Binding a strand and helix on a Streptomyces STAS domain

An exposed protein strand poses a double problem for a binder: its backbone needs hydrogen-bond partners to replace water, while the nonpolar side chains nearby need a complementary surface. The site here, on a STAS domain-containing protein from Streptomyces, combines an N-terminal strand, a short loop and one face of a helix. The structures and outcomes that follow all come from computational predictions evaluated at the interface, not from measurements.

The target sequence is: MLLVVRGHADQAAMDVLSDVIWQHTAGYRPTVLVDLRDVESIDRRALDPLLHAALRLYTSGGNIGLIAPSEPVRDVVARTGTAPLLPAYDDADCALKDLAERSPAHRR

The starting design, a 90-residue minibinder, is: MSKEEEVLKEAEELFKKYGIDFDALRKFLEELFEKYPDKRQPYLIIIDKSIPPDEVELKIIGPGGSAGMVTYRVKPEVAEKISDILSKLN

This is the structural model for those sequences.
């Protein structure tokens, strides 16, 4: 599942993103890609909903990857010590290849 | 023409071209312009799921959690055009 996010990413918007992930990952071992290319910055608190979704995916055998996060967004992830839960990739093809090597690709 | 009027006109023309009801987005944008004059660009989530093929779910969310949300199911091309129009808001 690919999610492309654009505009200003405040906490309320990221809560909606987390709810979308929850609603669409009731299936078996989902792989979620979140494209952040068009998100210039993110509030530190806005990261919390995404981390909650990542933890839930990992506990259910799924996985999540970030696509093309900006340097400010990468900095927020790094400063919170959560980069291992939110691996970053340059594009979706790289993410799918790497995530398939870590877990067999059983997506749609 | 103001930026707001340009966005409303372009969005209406796009929705008319693709046969999509514009009422919900018009009401959303009019409220956005009135309540958030300094912070107007909405947050967009484009959901590409494999069901059905060739369509995406587009969610358009107002700032601060109080501005509401509209949801559309459209072809990826249409979602991109909506995104381009709304990106003119700053």
């Amino acid at each position: 599942m690919l999610l492309v996010v654009r505009g200003h990413a405040d906490q309320a918007a990221m809560d909606v993103l987390s709810d979308v992930i929850w609603q669409h990952t009731a299936g078996y071992r989902p792989t979620v890609l979140v494209d952040l290319r068009d998100v210039e910055s993110i509030d530190r608190r806005a990261l919390d909903p995404l981390l909650h979704a990542a933890l839930r995916l990992y506990t259910s055998g799924g996985n999540i990857g970030l696509i093309a996060p900006s340097e400010p967004v990468r900095d927020v992830v790094a400063r919170t010590g959560t980069a291992p839960l939110l691996p970053a990739y340059d594009d979706a093809d790289c993410a799918l290849k790497d995530l398939a090597e870590r877990s067999p690709a059983h997506r749609r | 023409m103001s930026k707001e009027e340009e966005v409303l006109k372009e969005a209406e023309e796009l929705f008319k071209k693709y046969g999509i009801d514009f009422d919900a987005l018009r009401k959303f944008l009019e409220e956005l312009f009135e309540k958030y004059p300094d912070k107007r660009q909405p947050y967009l989530i484009i959901i590409d799921k494999s069901i059905p093929p060739d369509e995406v779910e587009l969610k358009i969310i107002g700032p601060g959690g109080s501005a509401g949300m509209v949801t559309y199911r459209v072809k990826p091309e249409v979602a991109e055009k909506i995104s381009d129009i709304l990106s003119k808001l700053n």

The binder lays its first strand along target residues Leu2 to Arg6, with side chains reaching the helix at Ala13, Val16, Leu17, Val20 and His24. The binder residues discussed are all numbered from 42 upward. Each round edits the current lead, initially the starting design, and is compared with it.

The first round is I47Y+E80R. Binder Ile47 rests against target Leu3 and Val20, and Glu80 forms a salt bridge with target Arg6. The variant ranks lower. Tyr47 only grazes the start of the target strand, Arg80 finds no lasting partner, and binder Asp48 loses its backbone bond to Leu2. Poorer packing and the lost charge pair could both contribute.

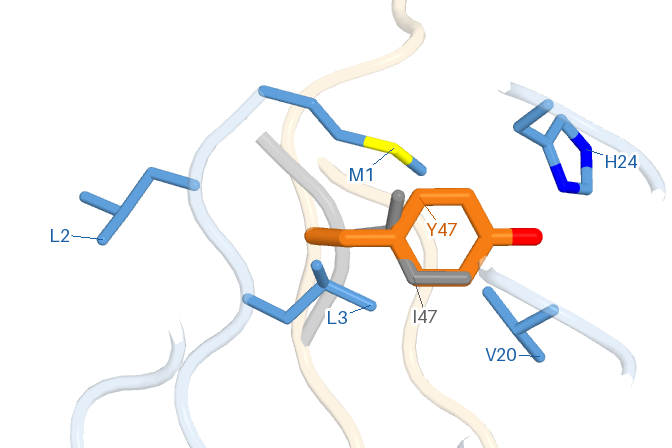
I47Y near Leu3 and Val20, with the old side chain gray, the new one orange and target residues blue. Each close-up shows one of several predicted models, with close polar atoms joined by dashes; the text counts only contacts that most of the models share.

Round two tries I46W+I61F. Ile46 pairs through its backbone with target Val4, while Ile61, on the binder's second strand, touches target Val16. Predicted affinity decreases sharply. Trp46 keeps the backbone bond and adds packing on Val4, and Phe61 reaches Ala13 as well as Val16, though binder Gly64 loses its bond to Asp10. The bulky rings may strain the fit, but the contacts hardly explain so large a drop.

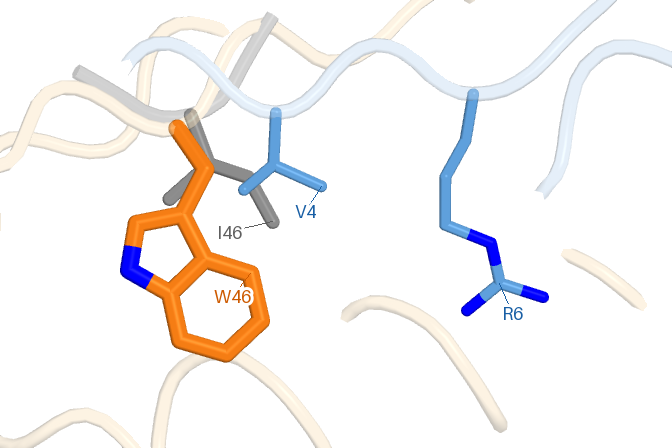
I46W beside target Val4 and Arg6.

Next, E57K reverses the charge of a second-strand glutamate that just brushes target His24. The predicted effect is negative. Lys57 makes no persistent contact, so the cause is unclear, although a less suitable local charge is possible.

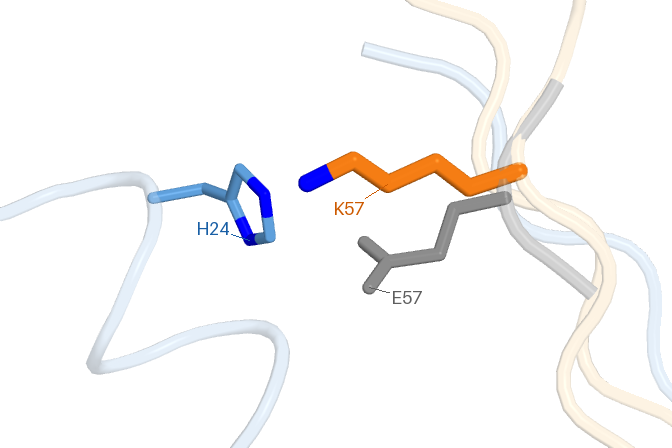
E57K near target His24.

In round four, I46Y+I47A changes both the isoleucine paired with target Val4 and its neighbor on Leu3 and Val20. The modelled interaction gets weaker. Tyr46 keeps the pairing and leans on Val4, but Ala47 reaches only Leu3. Uncovering Val20 is a plausible cost, and a new salt bridge from binder Asp84 to Arg6 does not rescue the design.

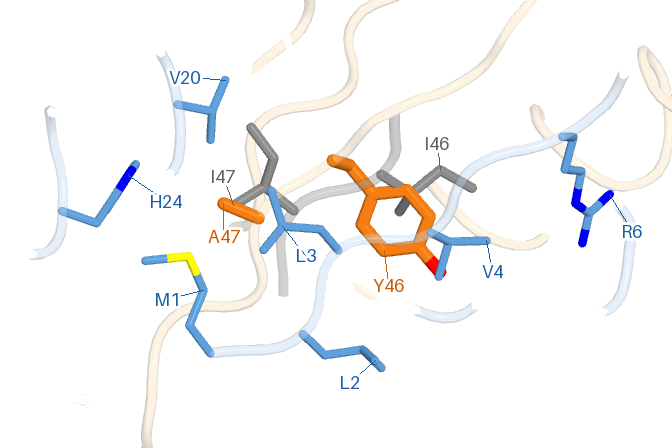
I46Y+I47A with target Leu3, Val4 and Val20.

L44E+S83A alters two partners of target Arg6: Leu44 bonds to it backbone to backbone, and Ser83, on the binder's third helix, also hydrogen bonds to it. This design ranks far lower. The prediction settles on no reliable binding arrangement, so neither new residue's contacts can be interpreted.

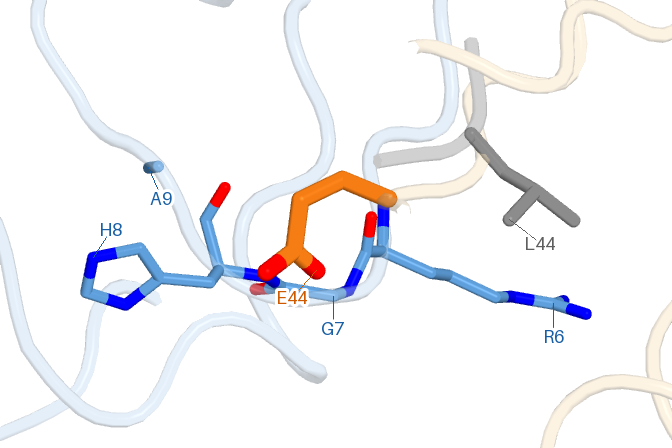
L44E near target Arg6 and His8, with the variant overlaid on the earlier design's pose.

Round six makes the single edit I47E, again at the contact with target Leu3 and Val20. It is computed to be unfavorable. The binder moves, Glu47 ends up against Val4, and binder Ile46 takes over Leu3 and Val20. A carboxylate is costly to bury among hydrocarbons, which may be why the strand rearranges.

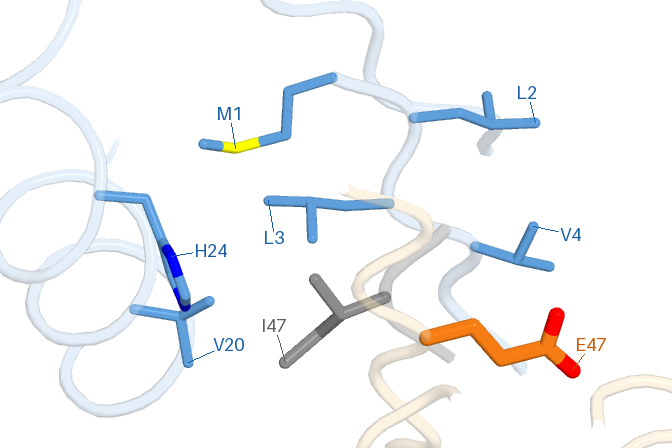
I47E with target Leu3, Val4 and Val20.

Then comes L44Y+K49E. Leu44 pairs with the backbone of target Arg6, and Lys49 lies against target His24 and hydrogen bonds to it. Predicted affinity decreases. Tyr44 touches Arg6 without the backbone bond, and Glu49 has no stable contact. The strand seems to loosen at both ends, though the two edits cannot be separated here.

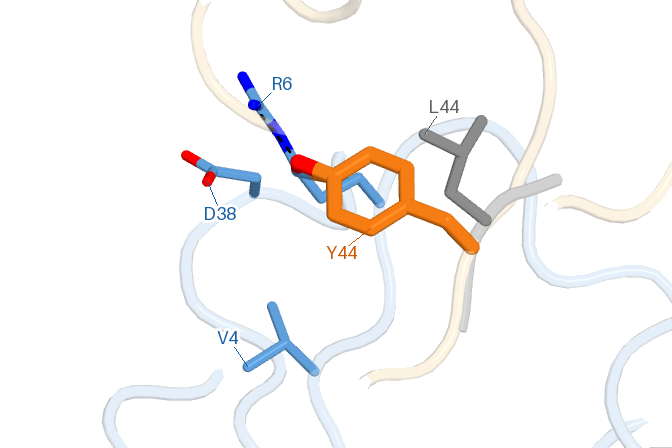
L44Y near target Val4 and Arg6.

Round eight, I46Q+I47Q, puts amides in place of the isoleucines at target Val4 and at Leu3 and Val20. The predicted effect is strongly negative. Gln46 keeps its backbone pairing and hydrogen bonds to Arg6, while Gln47 touches Met1 and Leu3 and bonds to His24, but leaves Val20. The new polar bonds probably fail to repay the loss of nonpolar, strand-favoring side chains.

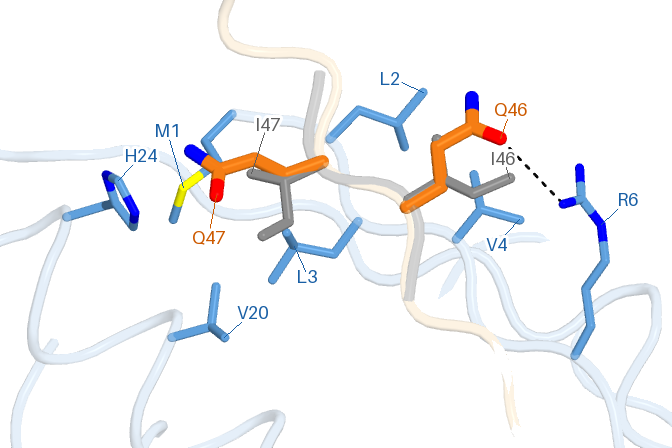
I46Q+I47Q among target Leu3, Val4, Arg6, Val20 and His24.

K49E+S50N changes the lysine on target His24 and a loop serine with no regular partner. The ranking is essentially unchanged, and the starting design remains the current lead. This time Glu49 hydrogen bonds to His24 and also touches Met1, while Asn50 stays free. Histidine can donate or accept a hydrogen bond, so it may tolerate either charge. That makes L44Y the likelier source of round seven's decline.

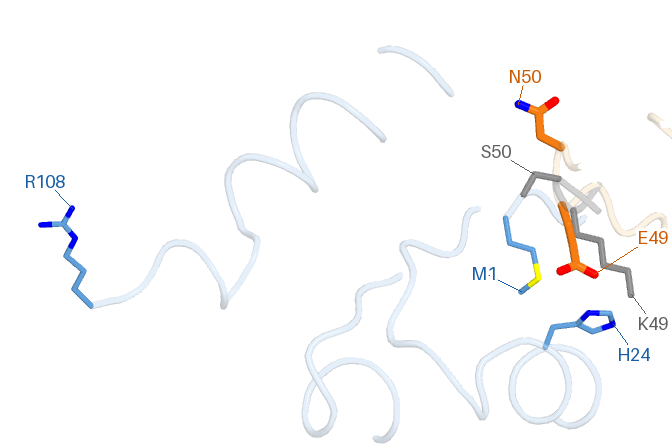
K49E+S50N near target Met1 and His24.

Round ten, Y43F, removes the hydroxyl from a binder loop residue nestled against target Val5, Gly7, His8, Ala9 and Ala13. Predicted affinity increases, and the variant becomes the current lead. Phe43 keeps all those contacts and adds Arg6, while binder Ile45 now reaches Val5. With no hydroxyl to strip of water, the ring presumably sits more comfortably in this largely nonpolar niche.

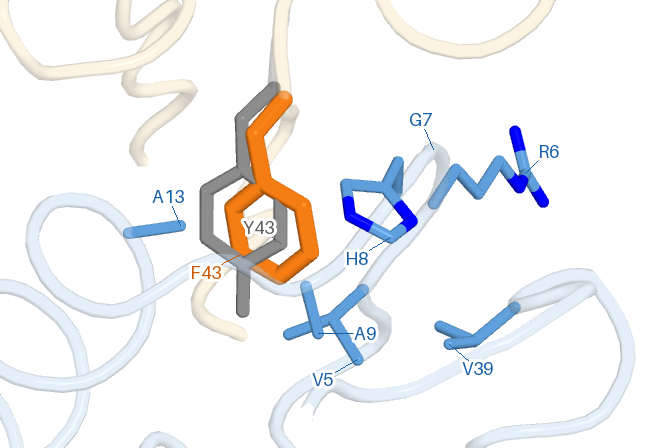
Y43F among target Val5, Arg6, Gly7, His8, Ala9 and Ala13.

I47Q is now tried alone, replacing an isoleucine that in the current lead touches target Leu3, Val20 and His24. The design ranks lower. Gln47 gives up that packing and pairs with the Val4 backbone, while Asp48 loses its bond to Leu2. As with glutamate, a polar side chain appears ill suited to the Leu3 and Val20 patch.

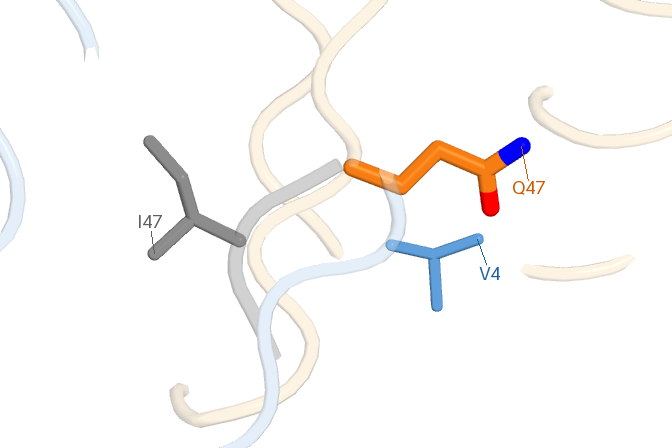
I47Q beside target Val4, with the old binder overlaid on the new pose.

Round twelve is I45A+K59R. Ile45 packs against target Val5, Val16 and Leu17, and Lys59, on the second strand, lies over Val20. The pair is computed to be unfavorable. Arg59 keeps Val20 and adds a hydrogen bond to target Gln23, but Ala45 makes only glancing contacts. The likelier cost is the space left unfilled between the target's strand and helix.

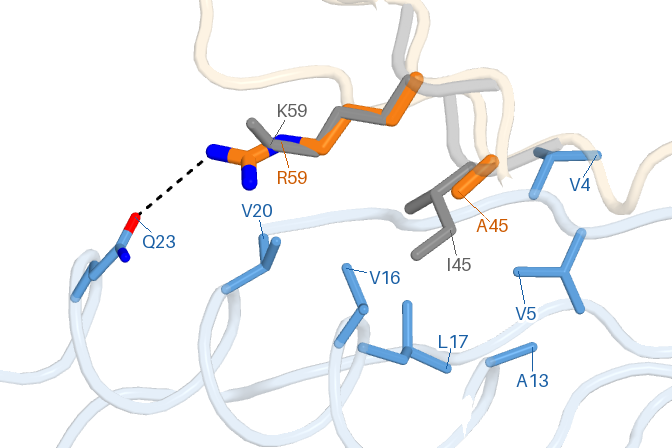
I45A+K59R with target Val5, Val16, Leu17, Val20 and Gln23.

P42K+G64P edits two binder loops, where Pro42 skims target Arg6 and the Gly64 backbone bonds to target Asp10. The modelled interaction gets much weaker. Lys42 merely brushes His8 and Asp10, and Pro64 rests on Ala12. The binder shifts, with Ile45 pairing to Arg6 and Phe43 leaving Val5, Arg6 and Gly7. Moving a proline from one loop to another changes the backbone freedom of both, which may be responsible.

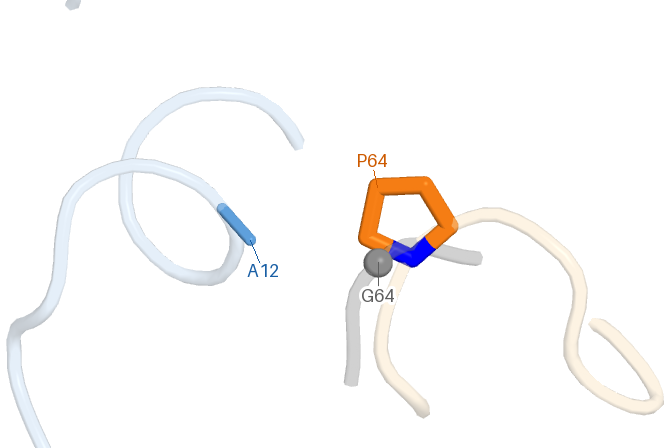
G64P near target Ala12, with the old binder overlaid on the new pose.

Round fourteen brings L44A+K59F, at the leucine paired with target Arg6 and the lysine over Val20. The predicted effect is positive, and this design takes over as the current lead. Ala44 lightly touches Arg6, His8 and Ala13, while Phe59 covers Val16 and Val20. The binder strand also slips by one residue, so that Ile45 pairs with Arg6 and Phe43 leaves its niche to pair with His8, which Pro42 now touches. A small residue at 44 may let this register fit, though the previous round shows that a similar slip is no guarantee of a gain.

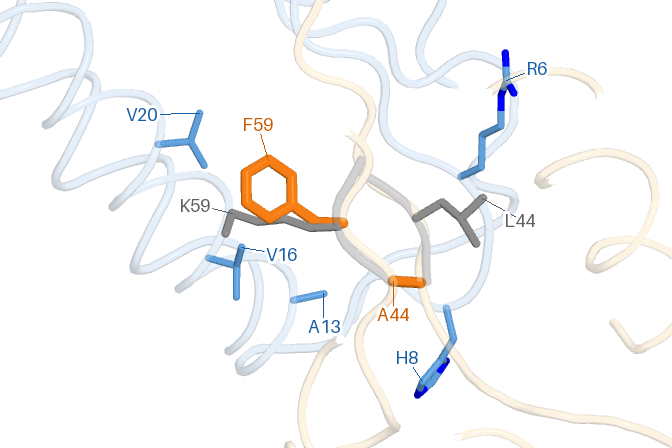
L44A+K59F with target Arg6, His8, Ala13, Val16 and Val20, the old binder overlaid on the new pose.

D48V+F59K follows. In the new register, Asp48 sits against target Leu3, Val20 and His24, hydrogen bonding to the last, and Phe59 lies on Val16 and Val20. The variant ranks higher and is carried forward as the current lead. Val48 packs against Leu3 and Val20, and the restored Lys59 touches Val20. Since position 48 now occupies the patch that 47 once held, replacing its charge with a nonpolar group is the likely benefit. Phe59 proves dispensable in this setting.

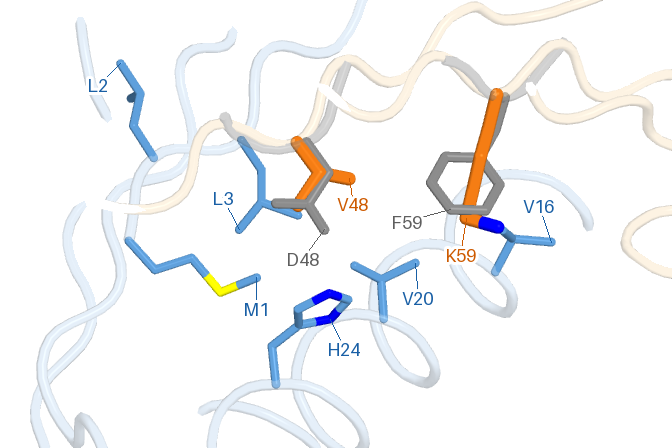
D48V+F59K with target Leu3, Val16, Val20 and His24.

Round sixteen is F43K+A44L. Phe43 pairs with the backbone of target His8, and Ala44 sits loosely by Arg6, His8, Ala9 and Ala13. Predicted affinity decreases steeply. Lys43 has no dependable contact, Leu44 only skims the target, and the strand slips again, pairing Ile46 with Arg6. Leucine may be too large for this register, or the lost aromatic ring may matter more.

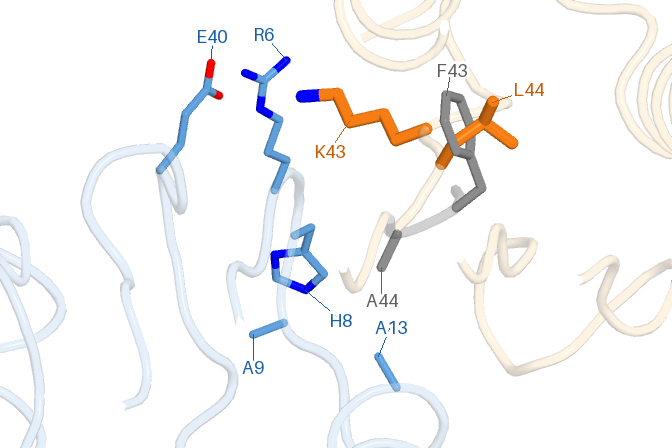
F43K+A44L near target Arg6, His8, Ala9 and Ala13.

I47V+G65Y changes the isoleucine now paired with the target Val4 backbone and a loop glycine that grazes Ala12 and Val16. The predicted effect is about neutral, so the current lead stays. Val47 keeps the pairing, and Tyr65 lies against target Gln11, Ala12 and Asp15, hydrogen bonding to the aspartate. Losses elsewhere, including the salt bridge from Glu80 to Arg6, may offset these additions.

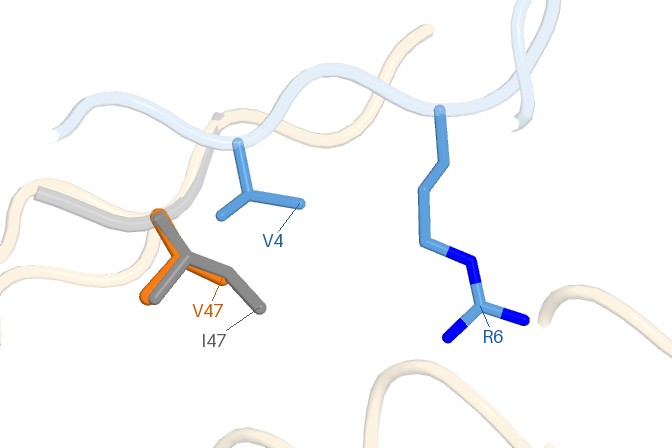
I47V beside target Val4 and Arg6.

Round eighteen tries K49L+S83N. Lys49 now pairs with the target Leu2 backbone and packs against that residue, while Ser83 hydrogen bonds to Arg6. The combination is computed to be strongly unfavorable. Leu49 preserves both Leu2 contacts, but Asn83 touches Arg6 without a hydrogen bond. That loss is the visible suspect, though it may not account for the whole decline.

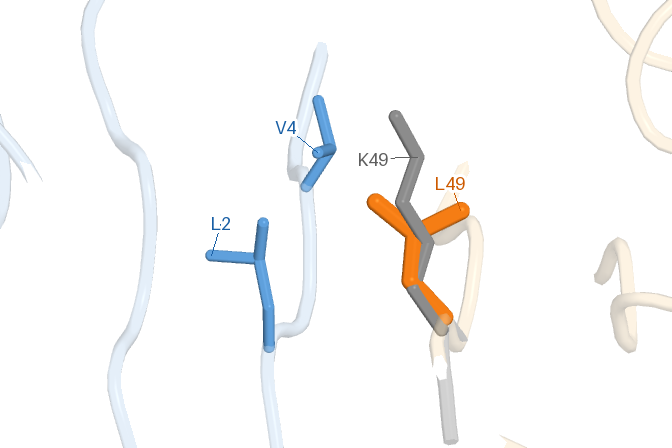
K49L near target Leu2 and Val4.

The best design overall is the one from round fifteen, which carries Y43F+L44A+D48V, with position 59 back to lysine. It ranks far higher than the starting design, and its interface is predicted with confidence.

Its sequence is: MSKEEEVLKEAEELFKKYGIDFDALRKFLEELFEKYPDKRQPFAIIIVKSIPPDEVELKIIGPGGSAGMVTYRVKPEVAEKISDILSKLN

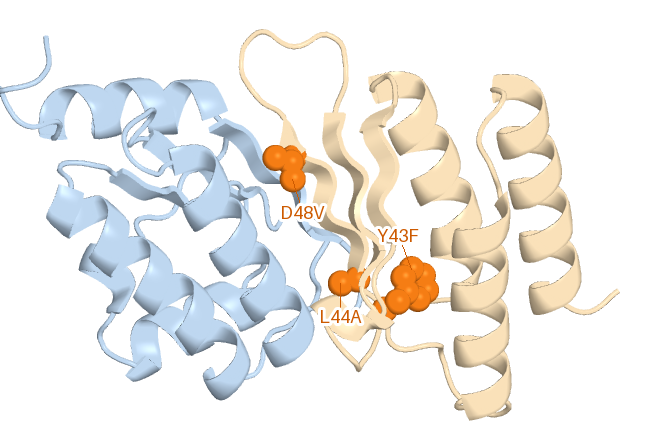
The final complex, with the target pale blue, the binder pale orange and side chains that differ from the start as orange spheres.

For this target, the predictions favor a binder strand that pairs backbone to backbone along the site: binder Phe43 with target His8, Ile45 with Arg6, Ile47 with Val4, and Lys49 with Leu2. Between these, they favor branched nonpolar side chains, Ile46 against Val16 and Leu17 and Val48 against Leu3 and Val20, and apparently a small residue at 44. Binder Ile61, Met69 and Lys59 complete the cover over the target helix. Target Arg6 receives a salt bridge from Glu80 and a hydrogen bond from Ser83, and designs that edited either ranked lower, though always with a second edit present.

The predictions argue against charged or amide side chains on the Leu3 and Val20 patch and, less cleanly, against shrinking the side chains that fill the space between strand and helix or placing large rings in the middle of the binder strand. Extra contacts alone do not ensure a predicted gain. Because the strand can change register, each side chain is best chosen for the target surface it actually faces.